Antibody Fv designs against archaeal ribonuclease P protein component 1

This site on archaeal ribonuclease P protein component 1 posed a problem of mixed chemistry. Its strands presented a tryptophan and a leucine among acidic and basic side chains, while the neighbouring loops offered backbone groups for hydrogen bonding. An antibody had to cover the hydrophobic surface without burying polar groups unpaired or placing like charges together. All structures and binding outcomes described here were computed, and none was measured in an experiment.

Target sequence: MKEHNFSLKPENLPMHELNGLKVRVSKSKDANKKSLQGRILWETKKTFEIETRTGVKKTAKRECEFEFEVQGKRVRIEGRLLEARPEDRIKIFAKKMRMV

Starting Fv: VH: DVQLQESGPSLVKPSQTLSLTCSVTGDPERVDYWSWIRKFPGNRLEYMGFVYDDDITNYNPSLKSRISITRDTSKNQYYLDLNSVTTEDTATYYCANLVLRYWGQGTLVTVSA VL: DIVLTQSPATLSVTPGNSVSLSCRASQSIYQNLHWYQQKSHESPRLLIKYANELQSGIPSRFSGSGSGTDFTLSINSVETEDFGMYFCQQSRNRSLTFGGGTKLEIK

In silico complex, binder last:
């Protein structure tokens, strides 16, 4: 399985490294994070570092819902579901696909 | 608007530690990521690493055992320490922000006996 | 590590003609490919981020395209100030690597 060139699609987005993707915070209890948008510069297990027009914002995955733009379509994902290192998410989701 | 300037020795002896300072002026963001990049003779660029807070670093694996990047936010300064240098560490060293939009002017460091 | 292969190593062009510079990644990097220009005795200058996002202050004769593994920097009607080194750089993973560069020189 070639890395991510089997296409970045809405249904396989959690299996990809998310650096460079366009993102918007669609839900958050922190009002300062509402509608924050930009590109993901860097991600860790628990955070996104989002480049916005006003600077780089550290954003906790667990506390937000995110909207990604993939192939012109919007994909909403709860940040709790993205709380893993990229390589671990790929493994976890690939294993689930085989069990189907 | 944002200005970066590298400073430190231009000549370092083999086995010593190369120590450089990056000074940031202008309108720096409240929090940012600061990187070090070097350019070898022959025009090869190498990303060395970055620091954000004391808890978040990312180092080039080839340098992992020898590199340390630290910061002093009260002075808006970022530091590179590269231990146990050899002549193969001769390069022009740049500091830059994580997105590599703002670069310092570069400082040539020669490692020679 | 993700290897970026730039070609050609040297490209000779007469001013006024158009050129394309290639950067090929050893694995998919989506759109996480950035282009820099470095003229003699200057620091690198960011031209394009994320494959095709032209940066503020960069002439519109520069453009970028591609995704996945194959990327192109295009310069429409090369001007004399465009001669120098061009580097691609990836930010898809933590290793953050540069290509070996293409030298653009006058023919």
């Amino acid at each position: 399985m070639k890395e991510h060139n089997f296409s970045l699609k809405p249904e396989n987005l959690p299996m990809h490294e998310l650096n460079g993707l366009k993102v918007r915070v669609s839900k958050s209890k922190d009002a300062n994070k509402k509608s924050l948008q930009g590109r993901i510069l860097w991600e860790t297990k628990k955070t996104f570092e989002i480049e916005t027009r006003t600077g780089v914002k550290k954003t906790a995955k667990r506390e937000c819902e995110f909207e990604f733009e993939v192939q012109g379509k919007r994909v909403r994902i709860e940040g709790r579901l993205l709380e893993a290192r990229p390589e671990d998410r790929i493994k976890i989701f690939a294993k689930k696909m085989r069990m189907v | 608007d944002v200005q970066l300037q590298e400073s430190g020795p231009s000549l370092v002896k083999p086995s010593q530690t190369l120590s450089l300072t990056c000074s940031v002026t202008g309108d720096p963001e409240r929090v940012d990521y600061w990187s070090w990049i070097r350019k070898f003779p022959g025009n090869r660029l190498e990303y060395m690493g970055f620091v954000y807070d004391d808890d978040i670093t990312n180092y080039n694996p080839s340098l992992k055992s020898r590199i340390s990047i630290t910061r002093d936010t009260s002075k808006n300064q970022y530091y590179l320490d590269l231990n146990s240098v050899t002549t193969e560490d001769t390069a022009t060293y740049y500091c830059a922000n994580l997105v590599l939009r703002y670069w310092g002017q570069g400082t040539l460091v020669t490692v020679s006996a | 590590d993700i290897v970026l292969t730039q070609s050609p190593a040297t490209l000779s062009v007469t001013p006024g003609n158009s050129v394309s510079l290639s950067c090929r990644a050893s694995q998919s990097i989506y759109q996480n490919l950035h282009w820099y220009q470095q003229k003699s005795h200057e620091s690198p200058r960011l031209l394009i981020k994320y494959a095709n996002e032209l940066q503020s202050g960069i002439p519109s004769r520069f453009s970028g395209s591609g995704s996945g593994t194959d990327f192109t920097l295009s310069i429409n009607s090369v001007e004399t100030e465009d001669f120098g080194m061009y580097f691609c750089q990836q930010s898809r993973n933590r290793s953050l690597t540069f290509g070996g560069g293409t030298k653009l020189e006058i023919k």

Numbering is sequential along each chain. Antibody residues are marked VH or VL, and unmarked residues belong to the target. Each design was built on, and compared with, the best one so far, called the incumbent.

In the starting model, VH Phe50 and VL Arg94 lay against the target's Trp42, VH Val99 met Leu41, and VH Tyr33 hydrogen-bonded to Glu49. VL Tyr50 and VL Glu53 engaged Arg39, while VL Asn32 and VL Arg92 bonded to the backbone of the loop around Asn19.

VL Glu53Tyr was predicted to diminish binding. The CDR-L2 glutamate had formed a salt bridge with the target's Arg39, and with tyrosine the Fv could not be placed reliably. A neutral ring probably could not replace the charge pairing, and the starting Fv remained the incumbent.

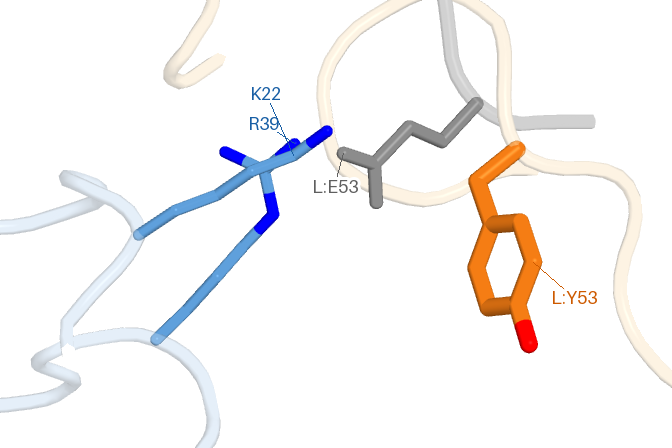
VL Glu53Tyr beside Lys22 and Arg39, with the old side chain in gray, the new one in orange and target residues in blue. Throughout, dashed lines are the polar contacts of just the one model drawn; the text goes by what most predictions agree on, which may be fewer bonds.

VL Gln27Asn/Asn32Gln left predicted binding essentially unchanged and was not kept. In CDR-L1, VL Gln27 had only grazed the target's Glu3, and asparagine found no lasting contact. The longer VL Gln32 rested on Asn19 and Gly20 but gave up the hydrogen bond to the Asn19 backbone. The Fv shifted, bringing VH Val99 and VL Tyr50 to Glu51 and the VL Ser91 backbone to Trp42, so gains may have offset the loss.

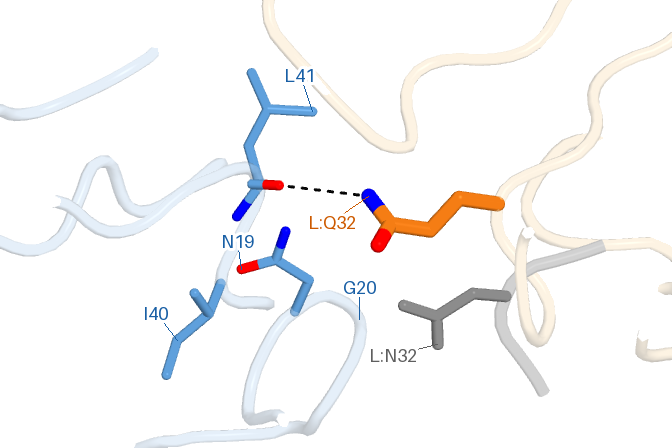
VL Asn32Gln with the target's Asn19, Gly20, Ile40 and Leu41.

With VL Arg94Thr, binding was predicted to diminish, and the mutation was dropped. The CDR-L3 arginine had lain against the target's Trp42, whereas the threonine design yielded no dependable complex. Arginine's long chain and flat cationic head suit an indole ring, and threonine was probably too short to substitute.

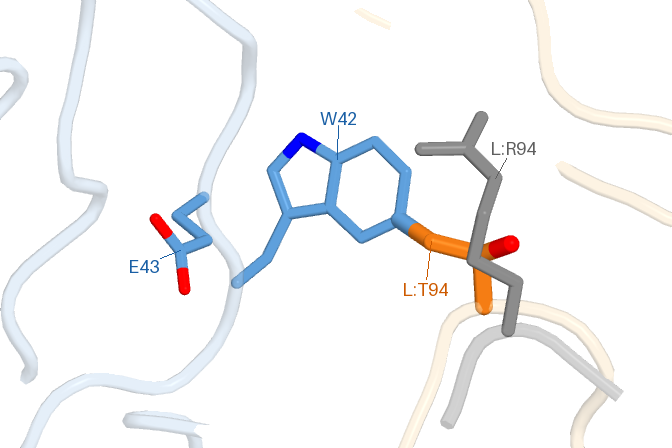
VL Arg94Thr near the target's Trp42 and Glu43.

VL Tyr30Glu/Tyr50Ile was also predicted to diminish binding and was discarded. VL Tyr30 had covered the target's Leu8 and Leu21, and VL Tyr50 had covered Gly20 and Arg39. Without these rings, the orientation of the Fv became uncertain. Lost aromatic packing was a plausible cause, although the effect could not be divided between the mutations.

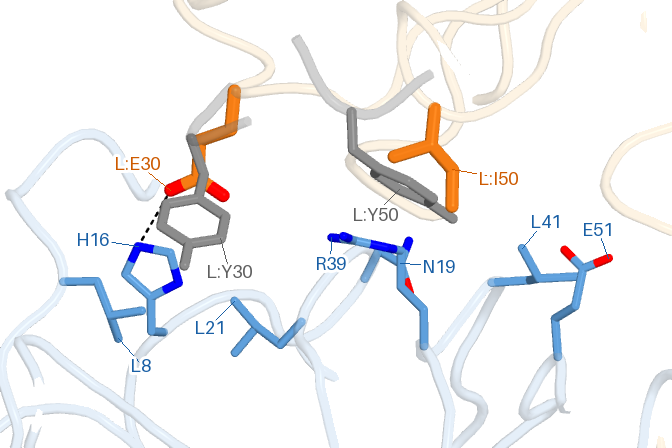
VL Tyr30Glu and VL Tyr50Ile among the target's Leu8, His16, Asn19, Leu21, Arg39, Leu41 and Glu51.

VL Ser91Asn was predicted to boost binding and became the incumbent. Serine and asparagine alike only brushed the target's Asn19 from this CDR-L3 position, so local contacts did not explain the gain. Elsewhere, VH Tyr52 came to rest on Glu49, which may have reflected a small adjustment in how the Fv sat.

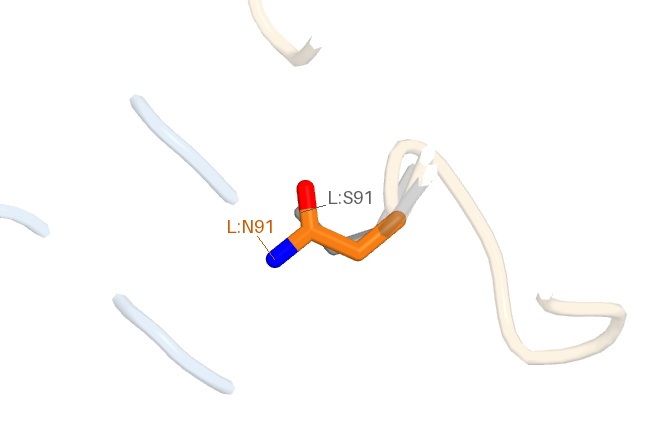
VL Ser91Asn, with no target residue near enough to be drawn.

Combining VH Glu29Val with VL Arg92Leu was predicted to boost binding greatly, and both were carried forward. In CDR-H1, the glutamate had made no lasting contact, and valine only skimmed the target's Thr54. VL Arg92 had leaned on Glu17 and hydrogen-bonded to the backbone of Glu17 and Asn19. Leucine kept the Glu17 packing and bonded to Asn19 through its own backbone.

The Fv also moved: VH Leu98 reached Trp42 and VL Tyr30 settled on His16 and Glu17, while VH Tyr52 left Glu49 and VH Asn58 left Trp42. The new fit may have mattered more than either side chain's own contacts, and neither mutation was tested alone.

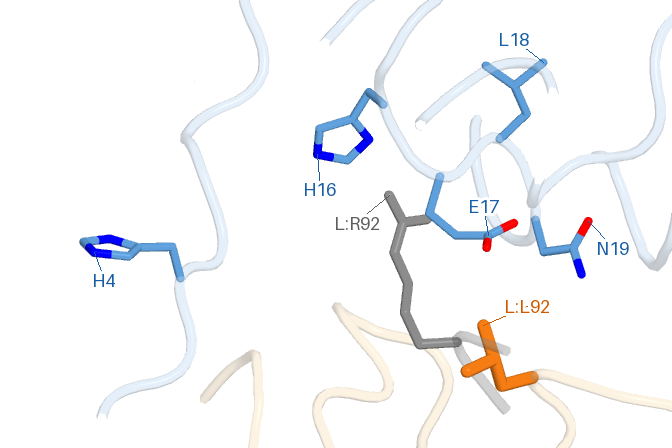
VL Arg92Leu with the target's His4, His16, Glu17, Leu18 and Asn19.

VH Asp32Asn made no appreciable difference to predicted binding and was not adopted. The CDR-H1 aspartate had lightly touched the target's Val56, and asparagine was similarly loose along Thr54, Gly55 and Val56. A new hydrogen bond from the VL Asn93 backbone to Trp42 brought no evident benefit.

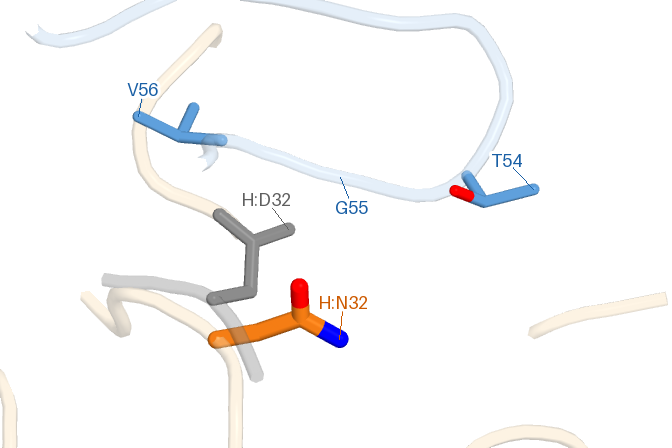
VH Asp32Asn beside the target's Thr54, Gly55 and Val56.

VL Tyr50Phe was predicted to diminish binding sharply, leaving the incumbent in place. By now this tyrosine both covered the target's Gly20 and Arg39 and hydrogen-bonded to Glu51. Phenylalanine lacks only the hydroxyl, yet it gave no reliable binding geometry. That pointed to the Glu51 bond as an anchor, consistent with the earlier design carrying isoleucine here.

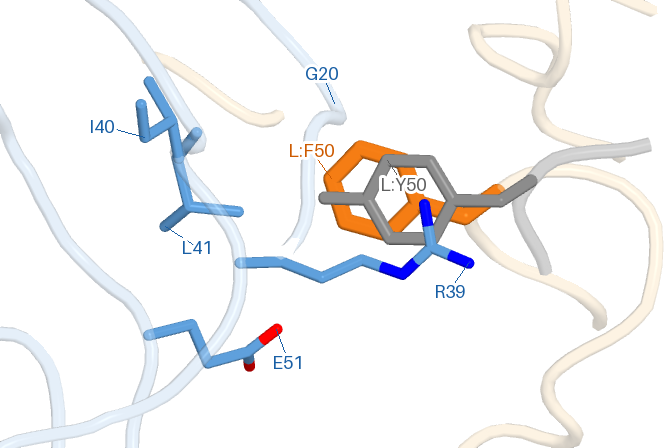
VL Tyr50Phe with the target's Gly20, Arg39, Ile40, Leu41 and Glu51.

For VH Phe50Arg with VL Glu53Lys, binding was predicted to diminish steeply, and the pair was rejected. The CDR-H2 phenylalanine had packed against the target's Trp42, and the glutamate had paired with Lys22 and Arg39. No trustworthy complex emerged. Lysine would have faced like charges, fitting the earlier sign that VL position 53 preferred an acid, but the loss of the ring could also have contributed.

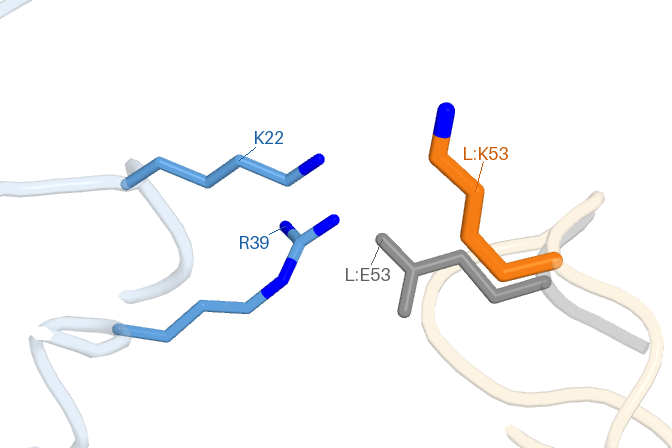
VL Glu53Lys laid onto the earlier design's pose, beside the target's Lys22 and Arg39.

VH Tyr52Asp with VL Asn93Asp was predicted to boost binding and replaced the incumbent. VH Tyr52 had scarcely reached the target's Lys58, whereas aspartate formed a salt bridge with it. Its CDR-H2 neighbours VH Asp53 and VH Asp54 joined in, and VH Tyr33 packed along the lysine. VL position 93 stayed at the fringe of Trp42, and VL Glu53 lost its pairing with Lys22. The acidic cluster was the likeliest source of the gain, although no design separated the mutations.

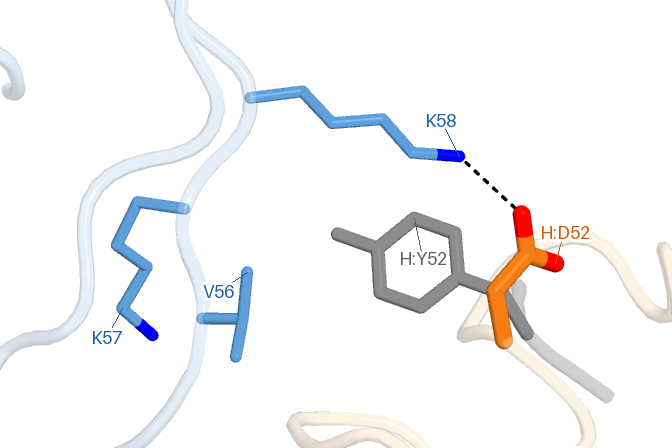
VH Tyr52Asp with the target's Val56, Lys57 and Lys58.

Predicted binding held roughly steady with VH Asp32Asn/Asp53Asn, which was set aside. VH Asp32 had by then settled on the target's Gly55 and hydrogen-bonded to the Val56 backbone, and asparagine loosened both contacts. VH Asn53 exchanged the Lys58 salt bridge for its own bond to that backbone, while VH Asp52 came near the like-charged Glu49. The remaining aspartates may have been enough to satisfy the lysine.

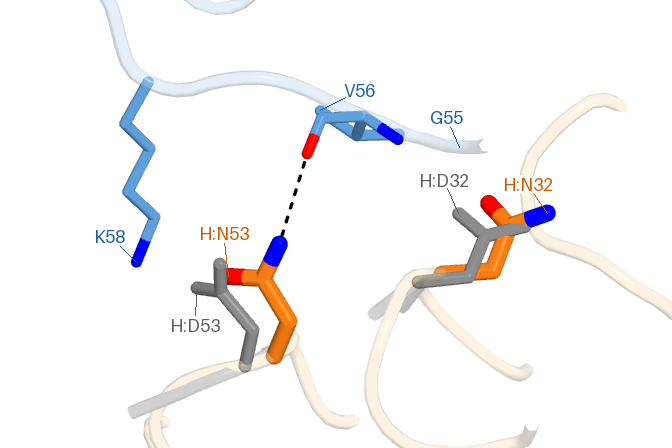
VH Asp32Asn and VH Asp53Asn near the target's Gly55, Val56 and Lys58.

Tried alone on this incumbent, VH Asp32Asn again had little effect on predicted binding and was not kept. The Gly55 packing and Val56 backbone bond gave way to glancing contact along the target loop, suggesting that they contributed little.

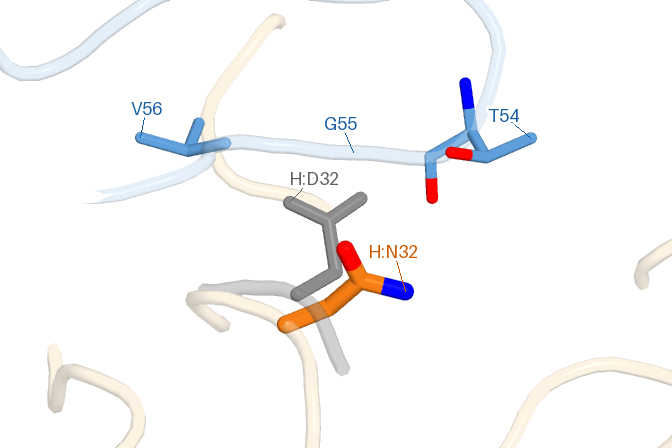
VH Asp32Asn alongside the target's Thr54, Gly55 and Val56.

VL Tyr30Arg was predicted to diminish binding and was discarded. Tyrosine had spanned the target's His16 and Glu17, while arginine kept the Glu17 packing and added a salt bridge there. However, VL Gln31 lost its hydrogen bond to the Gly20 backbone, and VL Asn32 lost those to Asn19 and Gly20. The ring may have held CDR-L1 in register, which the new ion pair apparently could not make up for.

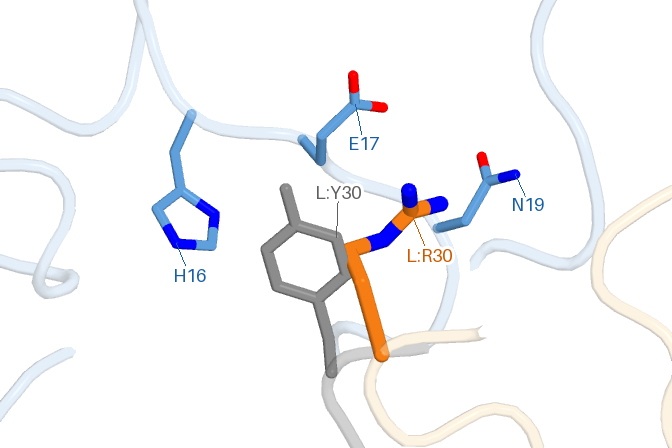
VL Tyr30Arg with the target's His16, Glu17 and Asn19.

Pairing VH Phe50Leu with VL Tyr30Arg was predicted to diminish binding severely, so the incumbent stood. Leucine still contacted the target's Trp42, and arginine lay on His16, paired with Glu17 and bonded to the Asn19 backbone. Yet VL Gln31 and VL Asn32 again lost their Gly20 bonds, and VL Leu92 came off Glu17. The larger penalty than with VL Tyr30Arg alone suggested that leucine was a poorer partner for Trp42 than an aromatic ring.

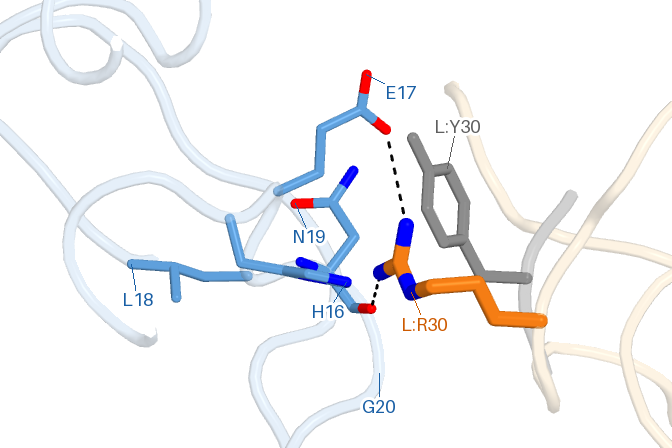
VL Tyr30Arg beside the target's His16, Glu17, Leu18, Asn19 and Gly20.

VH Leu98Tyr with VL Leu92Thr was predicted to diminish binding and was not retained. In CDR-H3, leucine had contacted both Leu41 and Trp42 of the target, but tyrosine kept only Leu41. VL Thr92 preserved the backbone bond to Asn19 and lost the Glu17 packing. VH Phe50 also left Trp42, and VH Arg30 took up contacts from Arg53 to Gly55 as VH Asp32 let go of that loop. Poorer coverage of Trp42 was a likely cost, though either mutation could have been responsible.

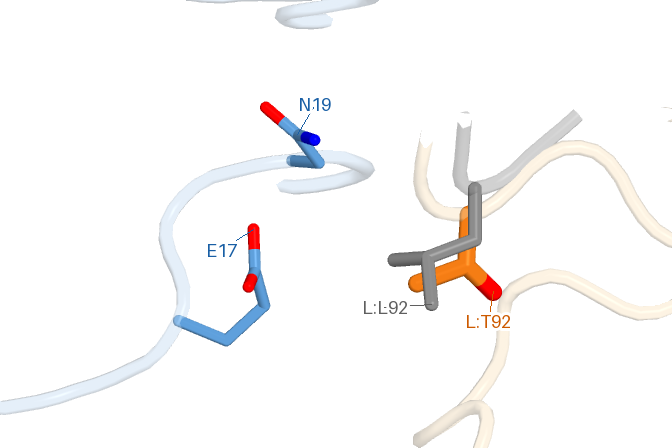
VL Leu92Thr near the target's Glu17 and Asn19.

The best design overall carried VH Glu29Val/Tyr52Asp and VL Ser91Asn/Arg92Leu/Asn93Asp. Its interface was modelled with confidence, and it was predicted to bind far better than the starting Fv.

Final Fv: VH: DVQLQESGPSLVKPSQTLSLTCSVTGDPVRVDYWSWIRKFPGNRLEYMGFVDDDDITNYNPSLKSRISITRDTSKNQYYLDLNSVTTEDTATYYCANLVLRYWGQGTLVTVSA VL: DIVLTQSPATLSVTPGNSVSLSCRASQSIYQNLHWYQQKSHESPRLLIKYANELQSGIPSRFSGSGSGTDFTLSINSVETEDFGMYFCQQNLDRSLTFGGGTKLEIK

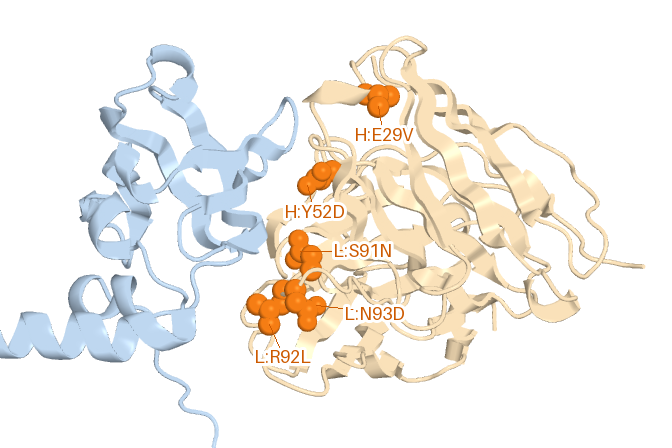
The final complex, with the target in pale blue, the Fv in pale orange and side chains that differ from the start as orange spheres.

Taken together, the predictions favored enclosing the target's Trp42 with an aromatic ring at VH 50, leucines at VH 98 and VL 96, and arginine at VL 94, which also paired with Glu49. They favored tyrosine at VL 50 for Glu51, glutamate at VL 53 for Arg39, and aspartates in CDR-H2 for Lys58. Along the loop from His16 to Gly20, the preferred arrangement was tyrosine at VL 30, leucine at VL 92, and amides at VL 31 and VL 32 bonding to the target backbone. VH 32 tolerated either acid or amide. The changes to avoid were removing the VL Tyr50 hydroxyl, shortening VL Arg94, replacing the acid facing Arg39, and trading aromatic packing for charge, even where a new salt bridge formed.